# Fitting a helical minibinder to a sigma-70 region 2 domain

The surface our binder covers is mostly helical and rich in arginine, with aromatic side chains lying among the charges. It belongs to an RNA polymerase sigma-70 region 2 domain-containing protein from a Bacteroidota bacterium.

Here is the target: MMNQYNDWTDDDTRWVKRELAKRKRLVDELRSFGVDLEDIVQEVSIRVWRGLCRYDPTKASRETWMTRQLEFALRDIRRKIDRGKF

And here is the starting minibinder, 93 residues long: MLEKWKEVEKLLAKSEKKKNKLEEILEKVDDEEYKEVIEDLIDGYDNEKEIVEELKEAFESGEAEEEEFDKSIAFLSQLLSLMEEEIKKVESQ

Structure prediction before any mutation:
């Protein structure tokens, strides 16, 4: 049986949604430019999942690493909007 | 708070050098999955640089919180380690 390596669960999705709820003003701003909430959750989840695949618990705080991945995804979405790629 | 700012600057400068090396590596890589690994590290640097620039402005205006320096230090330390690991993999081939 596969271990927890690269496994995305409902708990991970709930974590993403909780973190996005803390940043409602930024999320609402992205939505005002026409980006669907479902697309925001998907893009953020992909980035966070990649962060889980690369995270080494012997080297850094999981919370800091994963929170940054989520924040970076939001910044990337905003930059794409600013450059007219949406 | 000045000591932590200097540590952020030091880590960002070290990370910039490794990011430049990764950009050179990216031009040579053919494996699309491995390209994504390198691109995510470069993207992490670019995003954290933006955060550090915002933190610098907050520091200069007396509005910076020590926690924000700690977050940047922790992230940049791990990022630098991961960047060095990937560079070593390529250079050992």
């Amino acid at each position: 049986m596969m271990n927890q390596y690269n496994d995305w669960t409902d708990d991970d999705t709930r974590w993403v949604k909780r973190e996005l709820a803390k940043r409602k003003r930024l999320v609402d701003e992205l939505r005002s430019f026409g980006v669907d909430l479902e697309d925001i959750v998907q893009e953020v989840s992909i980035r966070v999942w990649r962060g889980l695949c690369r995270y080494d618990p012997t080297k850094a705080s999981r919370e800091t690493w994963m929170t940054r991945q989520l924040e970076f995804a939001l910044r990337d979405i905003r930059r794409k909007i600013d450059r007219g790629k949406f | 708070m000045l000591e932590k700012w200097k540590e952020v600057e030091k880590l960002l400068a070290k990370s910039e050098k490794k990011k430049n090396k990764l950009e050179e590596i990216l031009e040579k890589v053919d494996d699309e999955e491995y390209k994504e690994v390198i691109e995510d590290l470069i993207d992490g640097y670019d995003n954290e640089k933006e955060i550090v620039e915002e933190l610098k402005e907050a520091f200069e205006s007396g509005e910076a919180e020590e926690e924000e320096f700690d977050k940047s230090i922790a992230f940049l330390s791990q990022l630098l380690s991961l960047m060095e690991e990937e560079i070593k993999k390529v250079e050992s081939q």

The binder's second helix runs past the target's Arg47, Arg54, Arg68, Phe72, Arg75 and Arg79, while its third helix covers the target's Trp65 and a nearby loop. Every structure and every statement about binding here comes from computation, not experiment. At each step we mutate the binder and compare it with the reference, the best design so far.

## 1. Positions 36, 47 and 85

We begin with Glu36 to Ala, Asn47 to Lys and Glu85 to Ala. The modelled interface deteriorates, so we keep the starting design. Asn47 hydrogen-bonds to the target's Arg79. Lysine gains a salt bridge to the target's Asp76, but puts positive charge beside Arg47 and Arg79, and the binder's Glu50 loses its bridge to Arg75. Repulsion is a plausible cause, since the other mutated sites hardly meet the target.

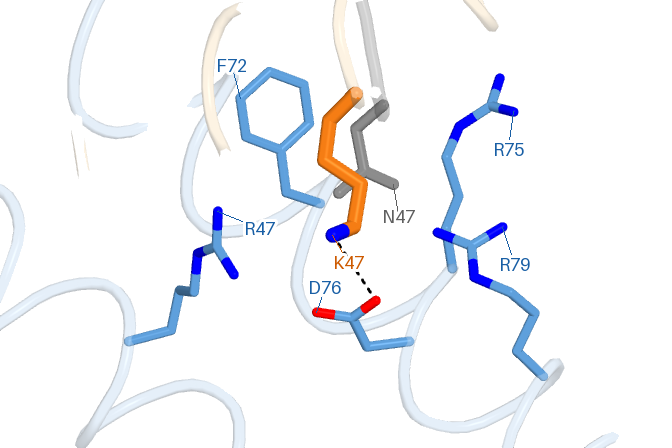
Asn47 to Lys near the target's Arg47, Asp76 and Arg79, with the old side chain gray, the new one orange and target residues blue. Each close-up shows one of several predicted models, with close polar atoms joined by dashes; the text goes by what most predictions agree on, which may be fewer bonds.

## 2. Positions 41, 47 and 86

Next come Leu41 to Tyr, Asn47 to Gln and Glu86 to Leu. The modelled interface improves, and all three enter the reference. Where Leu41 had no lasting contact, tyrosine rests against the target's Trp65 and hydrogen-bonds to the backbone of Arg54. Gln47 still meets the target's Phe72 and Arg79, and its longer amide also reaches Asp76. Leu86 finds the target's Met2. Each adds something, so we cannot single one out.

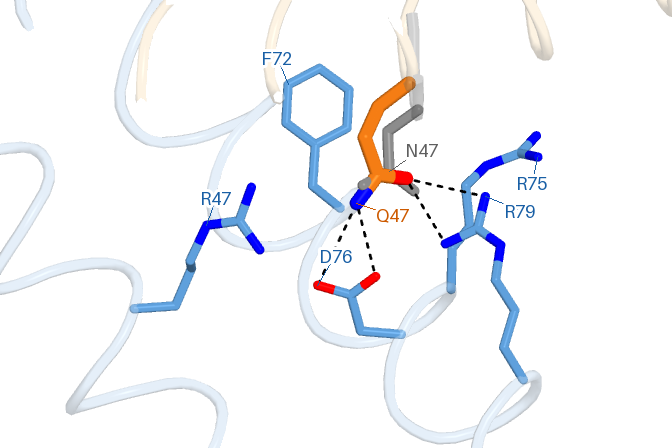
Asn47 to Gln beside the target's Phe72, Asp76 and Arg79.

## 3. Positions 43, 51 and 71

With Asp43 to Leu, Ile51 to Ala and Lys71 to Val, the design is far less likely to bind, by the model. No reliable complex emerges, so we reason from the reference, which stays. There, Asp43 pairs with the target's Arg47, Ile51 nestles among Arg68, Phe72 and Arg75, and Lys71 only grazes Arg68. Losing a charge pair and shrinking a packing side chain could both hurt.

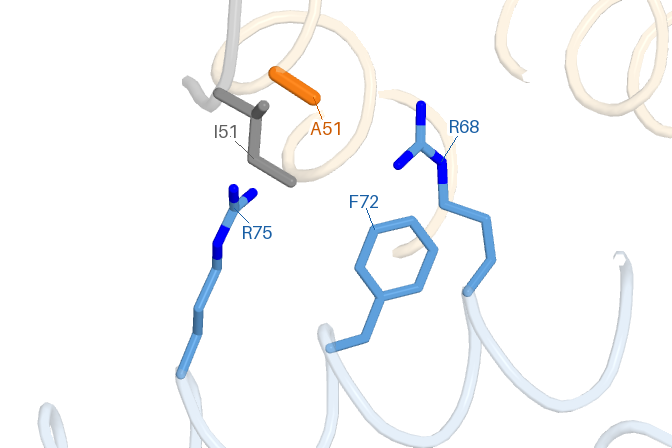
Ile51 to Ala among the target's Arg68, Phe72 and Arg75.

## 4. Positions 44 and 46

Now take Gly44 to Asp and Asp46 to Asn. The modelled interface improves, giving a new reference. Glycine merely brushed the target's Phe72. Aspartate lies against that ring, forms salt bridges with the target's Arg47 and Arg54, and hydrogen-bonds to Gln69. Position 46 has no stable contact either way, so the likelier explanation is a carboxylate filling a gap between arginines.

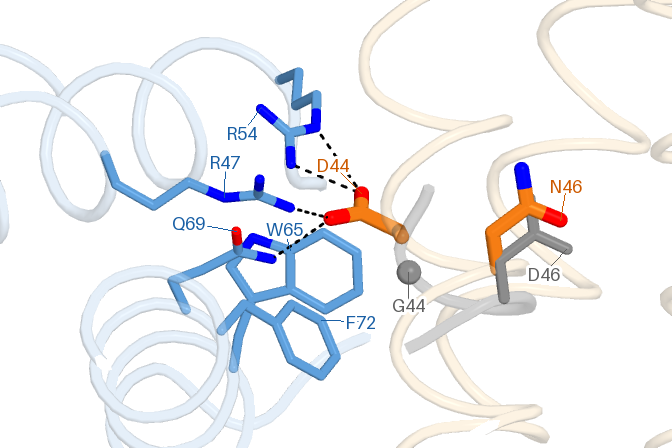
Gly44 to Asp and Asp46 to Asn, with the target's Arg47, Arg54, Gln69 and Phe72.

## 5. Positions 35 and 82

Lys35 to Arg and Leu82 to Met leave the modelled interface essentially unchanged, and neither is kept here. Position 35 stays clear of the target. Leu82 contacts the target's Trp65, and flexible methionine extends that reach to the loop residues Tyr55, Asp56, Lys59 and Ala60. Broader contact does not automatically bring a predicted gain.

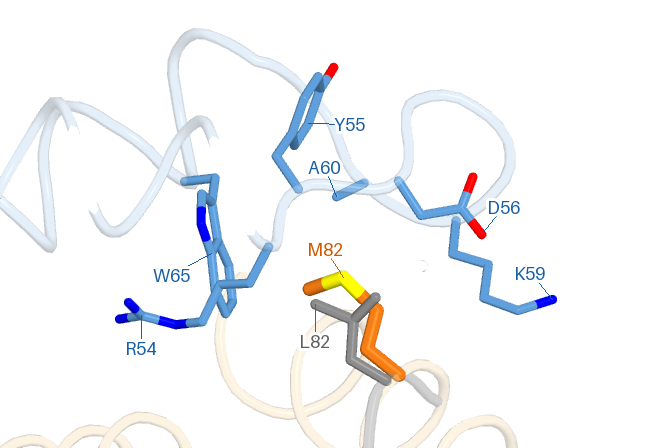
Leu82 to Met beside the target's Tyr55, Asp56, Lys59, Ala60 and Trp65.

## 6. Positions 78 and 82

Here Gln78 to Gly accompanies Leu82 to Met. This design is more likely to bind, by the model, and becomes the reference. Gln78 lay against the target's Ala60 and Thr64, whereas glycine only skims the loop. Met82 again spreads from the target's Trp65 to Lys59. Since methionine brought no gain in step 5, glycine or the pairing seems responsible, perhaps by letting the loop settle more comfortably.

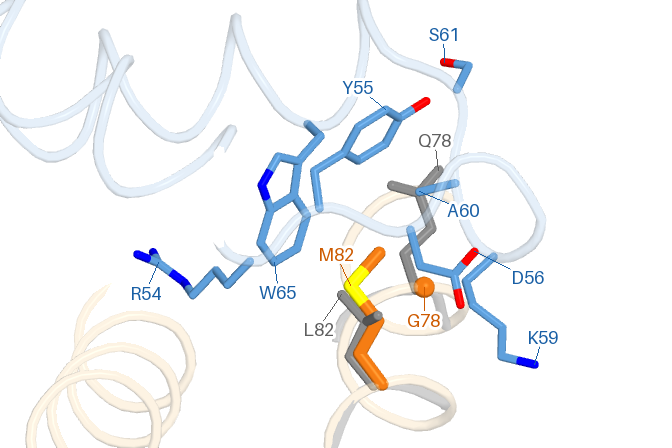
Leu82 to Met and Gln78 to Gly, with the target's Tyr55, Lys59, Ala60 and Trp65.

## 7. Positions 47, 81 and 85

After Gln47 to Met, Ser81 to Ala and Glu85 to Asp, the modelled interface holds level, and the reference stands. Met47 gives up hydrogen bonds to the target's Asp76 and Arg79 but lies against Phe72 and Asp76. Ala81 and Asp85 preserve their predecessors' contacts with the target's Lys59. Position 47 apparently accepts an uncharged side chain even without hydrogen bonding.

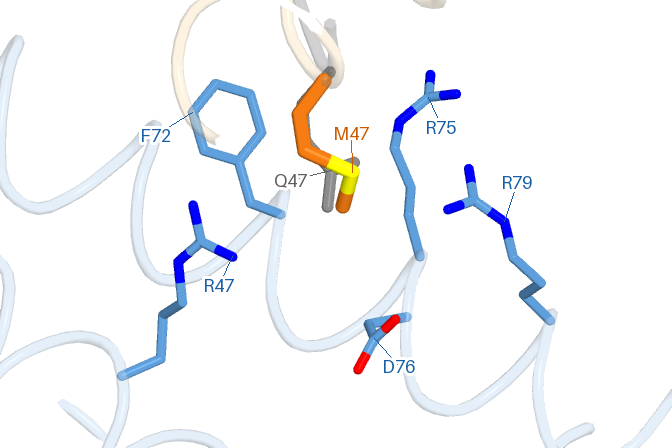
Gln47 to Met near the target's Phe72, Asp76 and Arg79.

## 8. Positions 44 and 72

We try Asp44 to Asn and Ser72 to Leu, and the modelled interface deteriorates. Both are dropped. Asparagine resembles aspartate in shape and retains the target's Gln69 and Phe72, but the salt bridges to Arg47 and Arg54 vanish. This suggests that charge matters here, although Leu72 also forfeits serine's hydrogen bond to the target's Arg68.

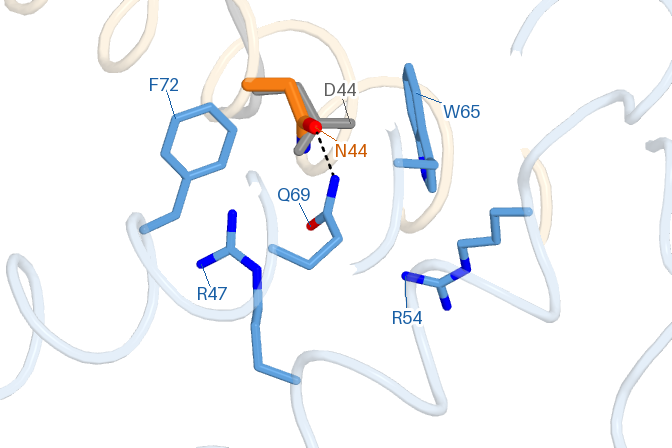
Asp44 to Asn among the target's Arg47, Arg54, Gln69 and Phe72.

## 9. Positions 50 and 51

Glu50 to Gln and Ile51 to Lys make binding much less likely, by the model, and are discarded. The binder cannot be placed with confidence. In the reference, Glu50 bridges the target's Arg75 and Arg79. Glutamine removes that negative charge, while lysine would replace hydrophobic packing with a positive charge between the target's Arg68 and Arg75. Both probably suit this basic patch poorly.

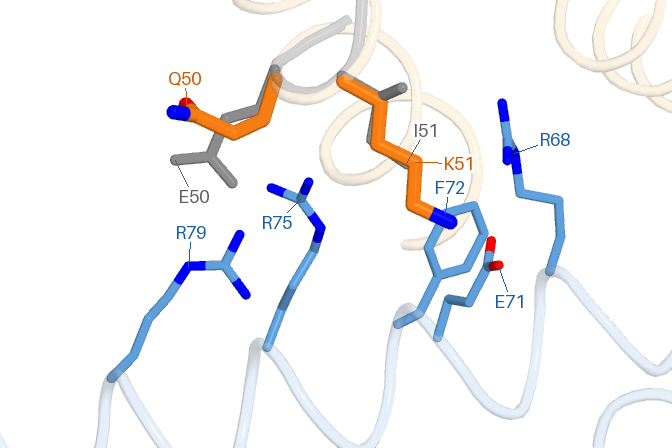
Ile51 to Lys and Glu50 to Gln, laid onto the earlier design's pose, with the target's Arg68, Phe72, Arg75 and Arg79.

## 10. Positions 50 and 54

Under Glu50 to Leu and Glu54 to Tyr, the modelled interface deteriorates, so the glutamates remain. Both paired with the target's Arg75, and Glu50 with Arg79 too. Leucine scarcely reaches those arginines, tyrosine finds no regular partner, and the binder's Gln47 loses its hydrogen bond to Arg79. Hydrophobic bulk seems a poor substitute for charge here.

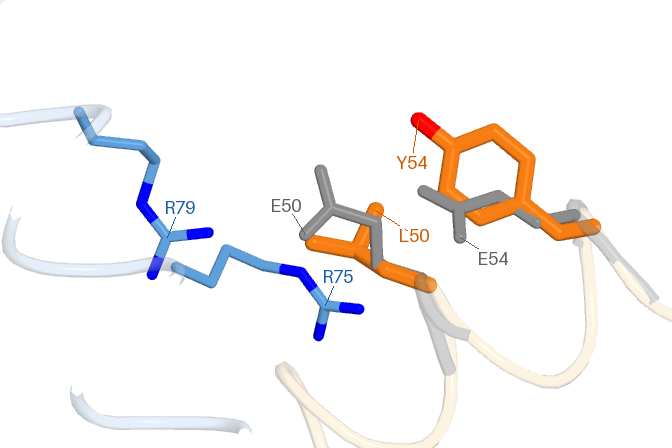
Glu50 to Leu and Glu54 to Tyr opposite the target's Arg75 and Arg79.

## 11. Positions 41, 44 and 51

Consider Tyr41 to Met, Asp44 to Arg and Ile51 to Met. The modelled interface deteriorates sharply, and none is retained. Met41 loses tyrosine's hold on the target's Arg54 and Trp65. The new arginine at 44 makes only glancing contacts, and the binder's Asp40 and Asp43 lose bridges to the target's Arg50 and Arg47. Met51 keeps isoleucine's partners, so suspicion falls mainly on the charge reversal and the missing ring.

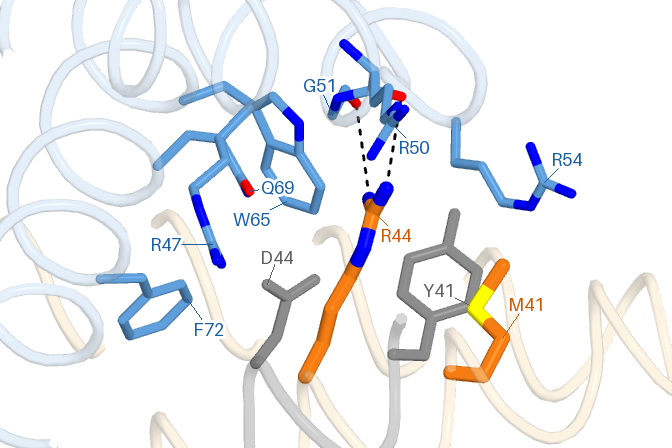
Asp44 to Arg and Tyr41 to Met, with the target's Arg47, Arg50, Arg54 and Trp65.

## 12. Positions 41 and 44

For Tyr41 to Pro with Asp44 to Ser, binding is far less likely, by the model. The reference is unchanged. Proline abandons the target's Arg54 and Trp65 and, lacking a backbone NH, may also strain the binder's helix. Serine is short and neutral, and only brushes the target's Arg47, Gln69 and Phe72.

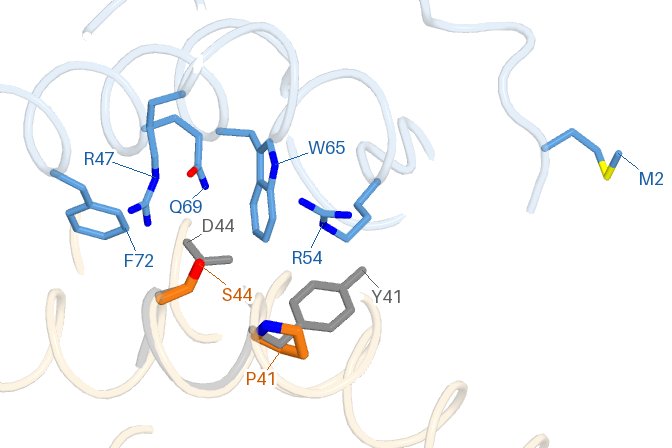
Asp44 to Ser and Tyr41 to Pro, with the target's Arg47, Arg54, Trp65 and Gln69.

## 13. Positions 40, 44 and 85

This step combines Asp40 to Trp, Asp44 to Met and Glu85 to Trp. The modelled interface deteriorates badly, and we set them aside. The new side chains do find partners on the target: Trp40 meets Gly51, Arg54, Trp65 and Gln69, Met44 meets Trp65 and Phe72, and Trp85 meets Met1. But the original salt bridges to the target's Arg47, Arg50, Arg54 and Lys59 go, and packing apparently cannot compensate.

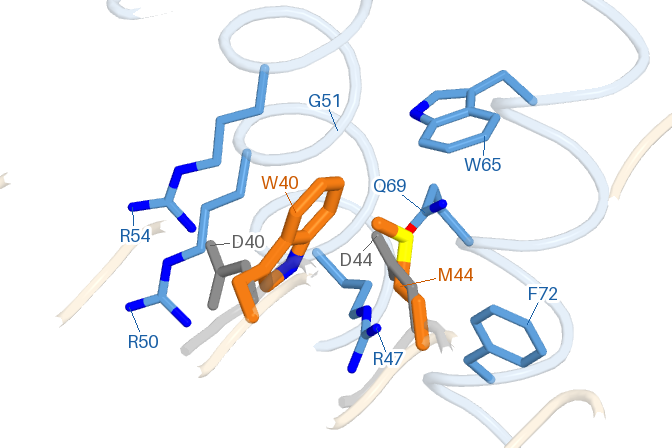
Asp40 to Trp and Asp44 to Met, with the target's Arg47, Arg50, Arg54 and Trp65.

## 14. Positions 41, 48 and 75

Then come Tyr41 to Gln, Glu48 to Leu and Phe75 to Val. By the model, this variant is much less likely to bind, and it goes no further. No dependable placement is found. In the reference, Tyr41 and Phe75 both contact the target's Trp65, Phe75 also meets Arg68 and Phe72, and Glu48 pairs with Arg68. Removing the rings and the charge together probably undermines this central patch.

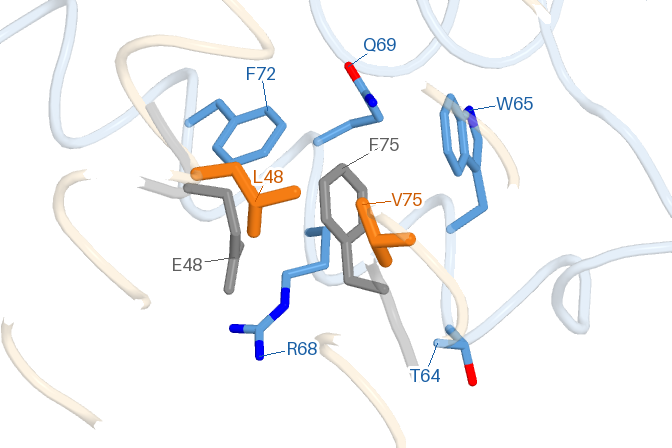
Phe75 to Val and Glu48 to Leu beside the target's Trp65, Arg68 and Phe72.

## 15. Positions 43 and 51

With Asp43 to Pro and Ile51 to Met, the modelled interface deteriorates, and we keep the reference. Proline removes the salt bridge to the target's Arg47 and may distort the helix. Met51 still meets the target's Arg68 and Phe72 but no longer Arg75, and the binder's Asp44 slips off Phe72. Either mutation could be responsible.

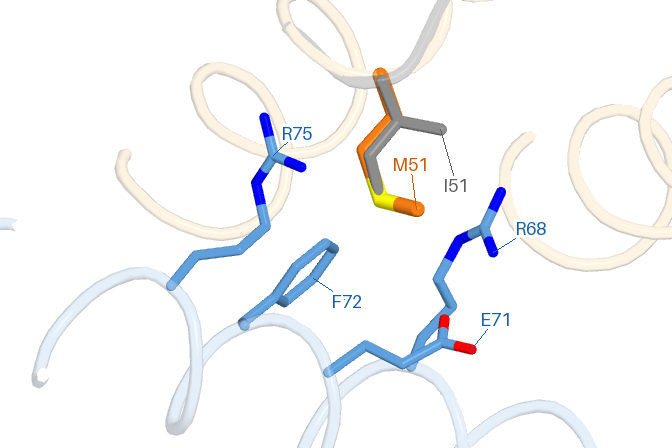
Ile51 to Met among the target's Arg68, Phe72 and Arg75.

## 16. Positions 13, 35 and 85

Ala13 to Ser, Lys35 to Arg and Glu85 to Asp make little difference to the modelled interface and are not adopted. The first two positions do not engage the target. Asp85, like glutamate, pairs with the target's Lys59 while sitting near the similarly charged Asp56, so the local chemistry is preserved.

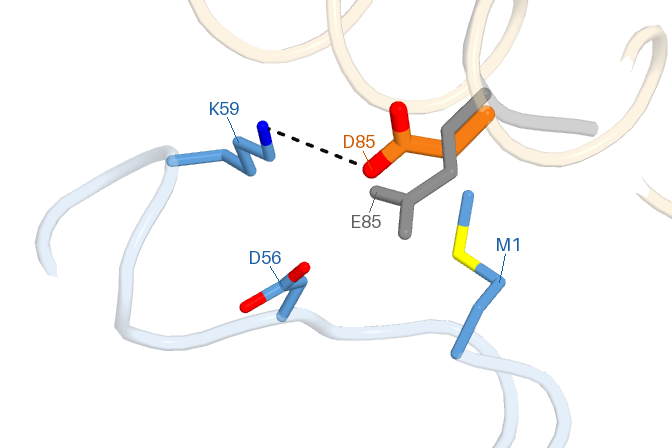
Glu85 to Asp near the target's Asp56 and Lys59.

## 17. Positions 37 and 48

Val37 to Ile and Glu48 to Lys leave the design far less likely to bind, by the model, and both are rejected. There is no trustworthy complex to inspect. Val37 contacts the target's Met2, and isoleucine is a modest enlargement. The stronger suspect is Lys48, which would turn attraction to the target's Arg68 into repulsion.

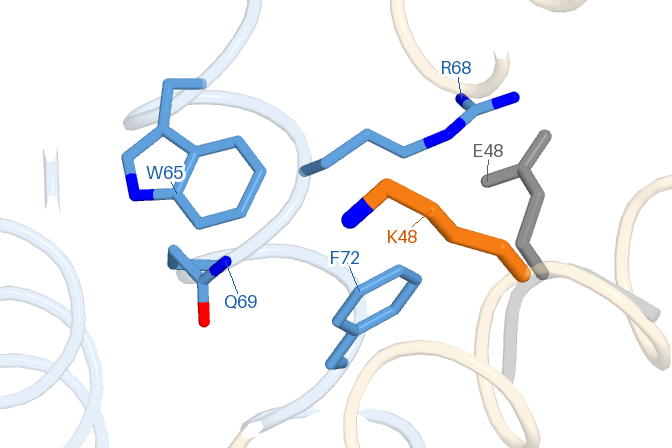
Glu48 to Lys, laid onto the earlier design's pose, with the target's Trp65, Arg68 and Phe72.

## 18. Positions 40 and 74

Now Asp40 to Gly joins Ala74 to Met. The modelled interface is about the same, so the reference holds. Glycine surrenders salt bridges to the target's Arg50 and Arg54, while position 74 only grazes Thr64 in either form. New contacts, from the binder's Tyr34 to Met1 and its Asp44 to Trp65, may compensate. Those bridges appear dispensable, at least in this combination.

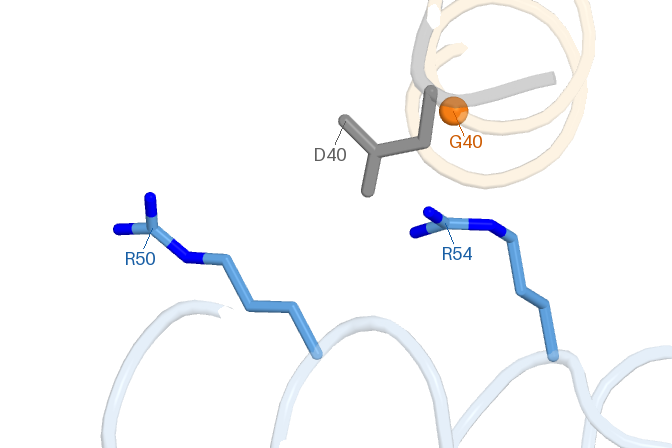
Asp40 to Gly opposite the target's Arg50 and Arg54.

## 19. Positions 33 and 85

With Glu33 to Gln and Glu85 to Asp, the design is about as likely to bind, by the model, and neither mutation is carried forward. Position 33 has no persistent contact. Asp85 maintains the bridge to the target's Lys59, and the binder's Ser81 adds a hydrogen bond to that lysine without evident benefit.

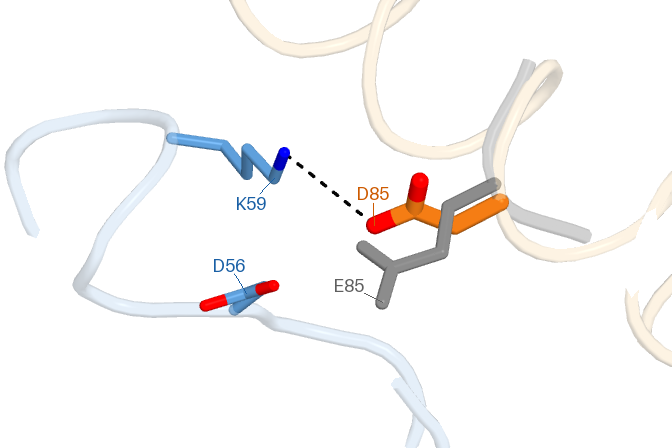
Glu85 to Asp with the target's Asp56 and Lys59.

## What this target wants

The best design overall comes from step 6: MLEKWKEVEKLLAKSEKKKNKLEEILEKVDDEEYKEVIEDYIDDYNQEKEIVEELKEAFESGEAEEEEFDKSIAFLSGLLSMMEELIKKVESQ

It differs from the start by Tyr41, Asp44, Asn46, Gln47, Gly78, Met82 and Leu86. Its modelled interface is much improved and confidently predicted.

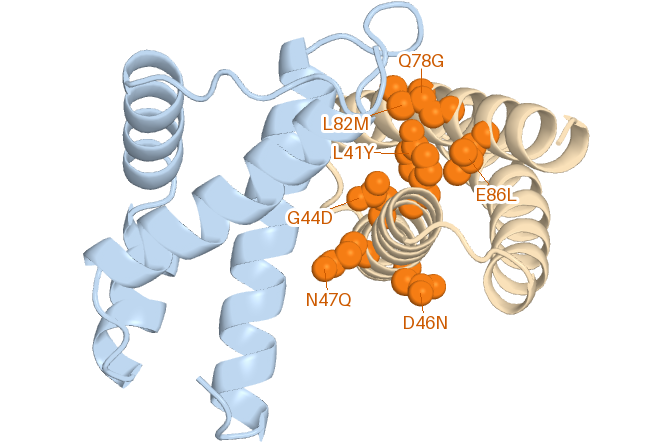
The whole final complex, target pale blue and binder pale orange, with side chains that differ from the start as orange spheres.

The predictions favor acidic side chains facing the target's arginines. The best-supported case is the binder's Asp44, between Arg47 and Arg54. Its Glu48 answers Arg68, its Glu50 and Glu54 answer Arg75, and its Asp43 answers Arg47. The binder's Asp40 looks more negotiable, and position 85 takes either acid opposite the target's Lys59.

Among those charges, the predictions favor close packing: the binder's Tyr41 and Phe75 on the target's Trp65, and its Ile51 against Phe72. Binder position 47 suits an uncharged glutamine or methionine, and Gly78 with Met82 suits the target's loop.

Because mutations came in groups, these individual roles are inferences. The predictions nevertheless point away from positive charge at binder positions 44, 47, 48 and 51, from proline in the second helix, from shrinking the packing residues, and from trading the central carboxylates for hydrophobic bulk.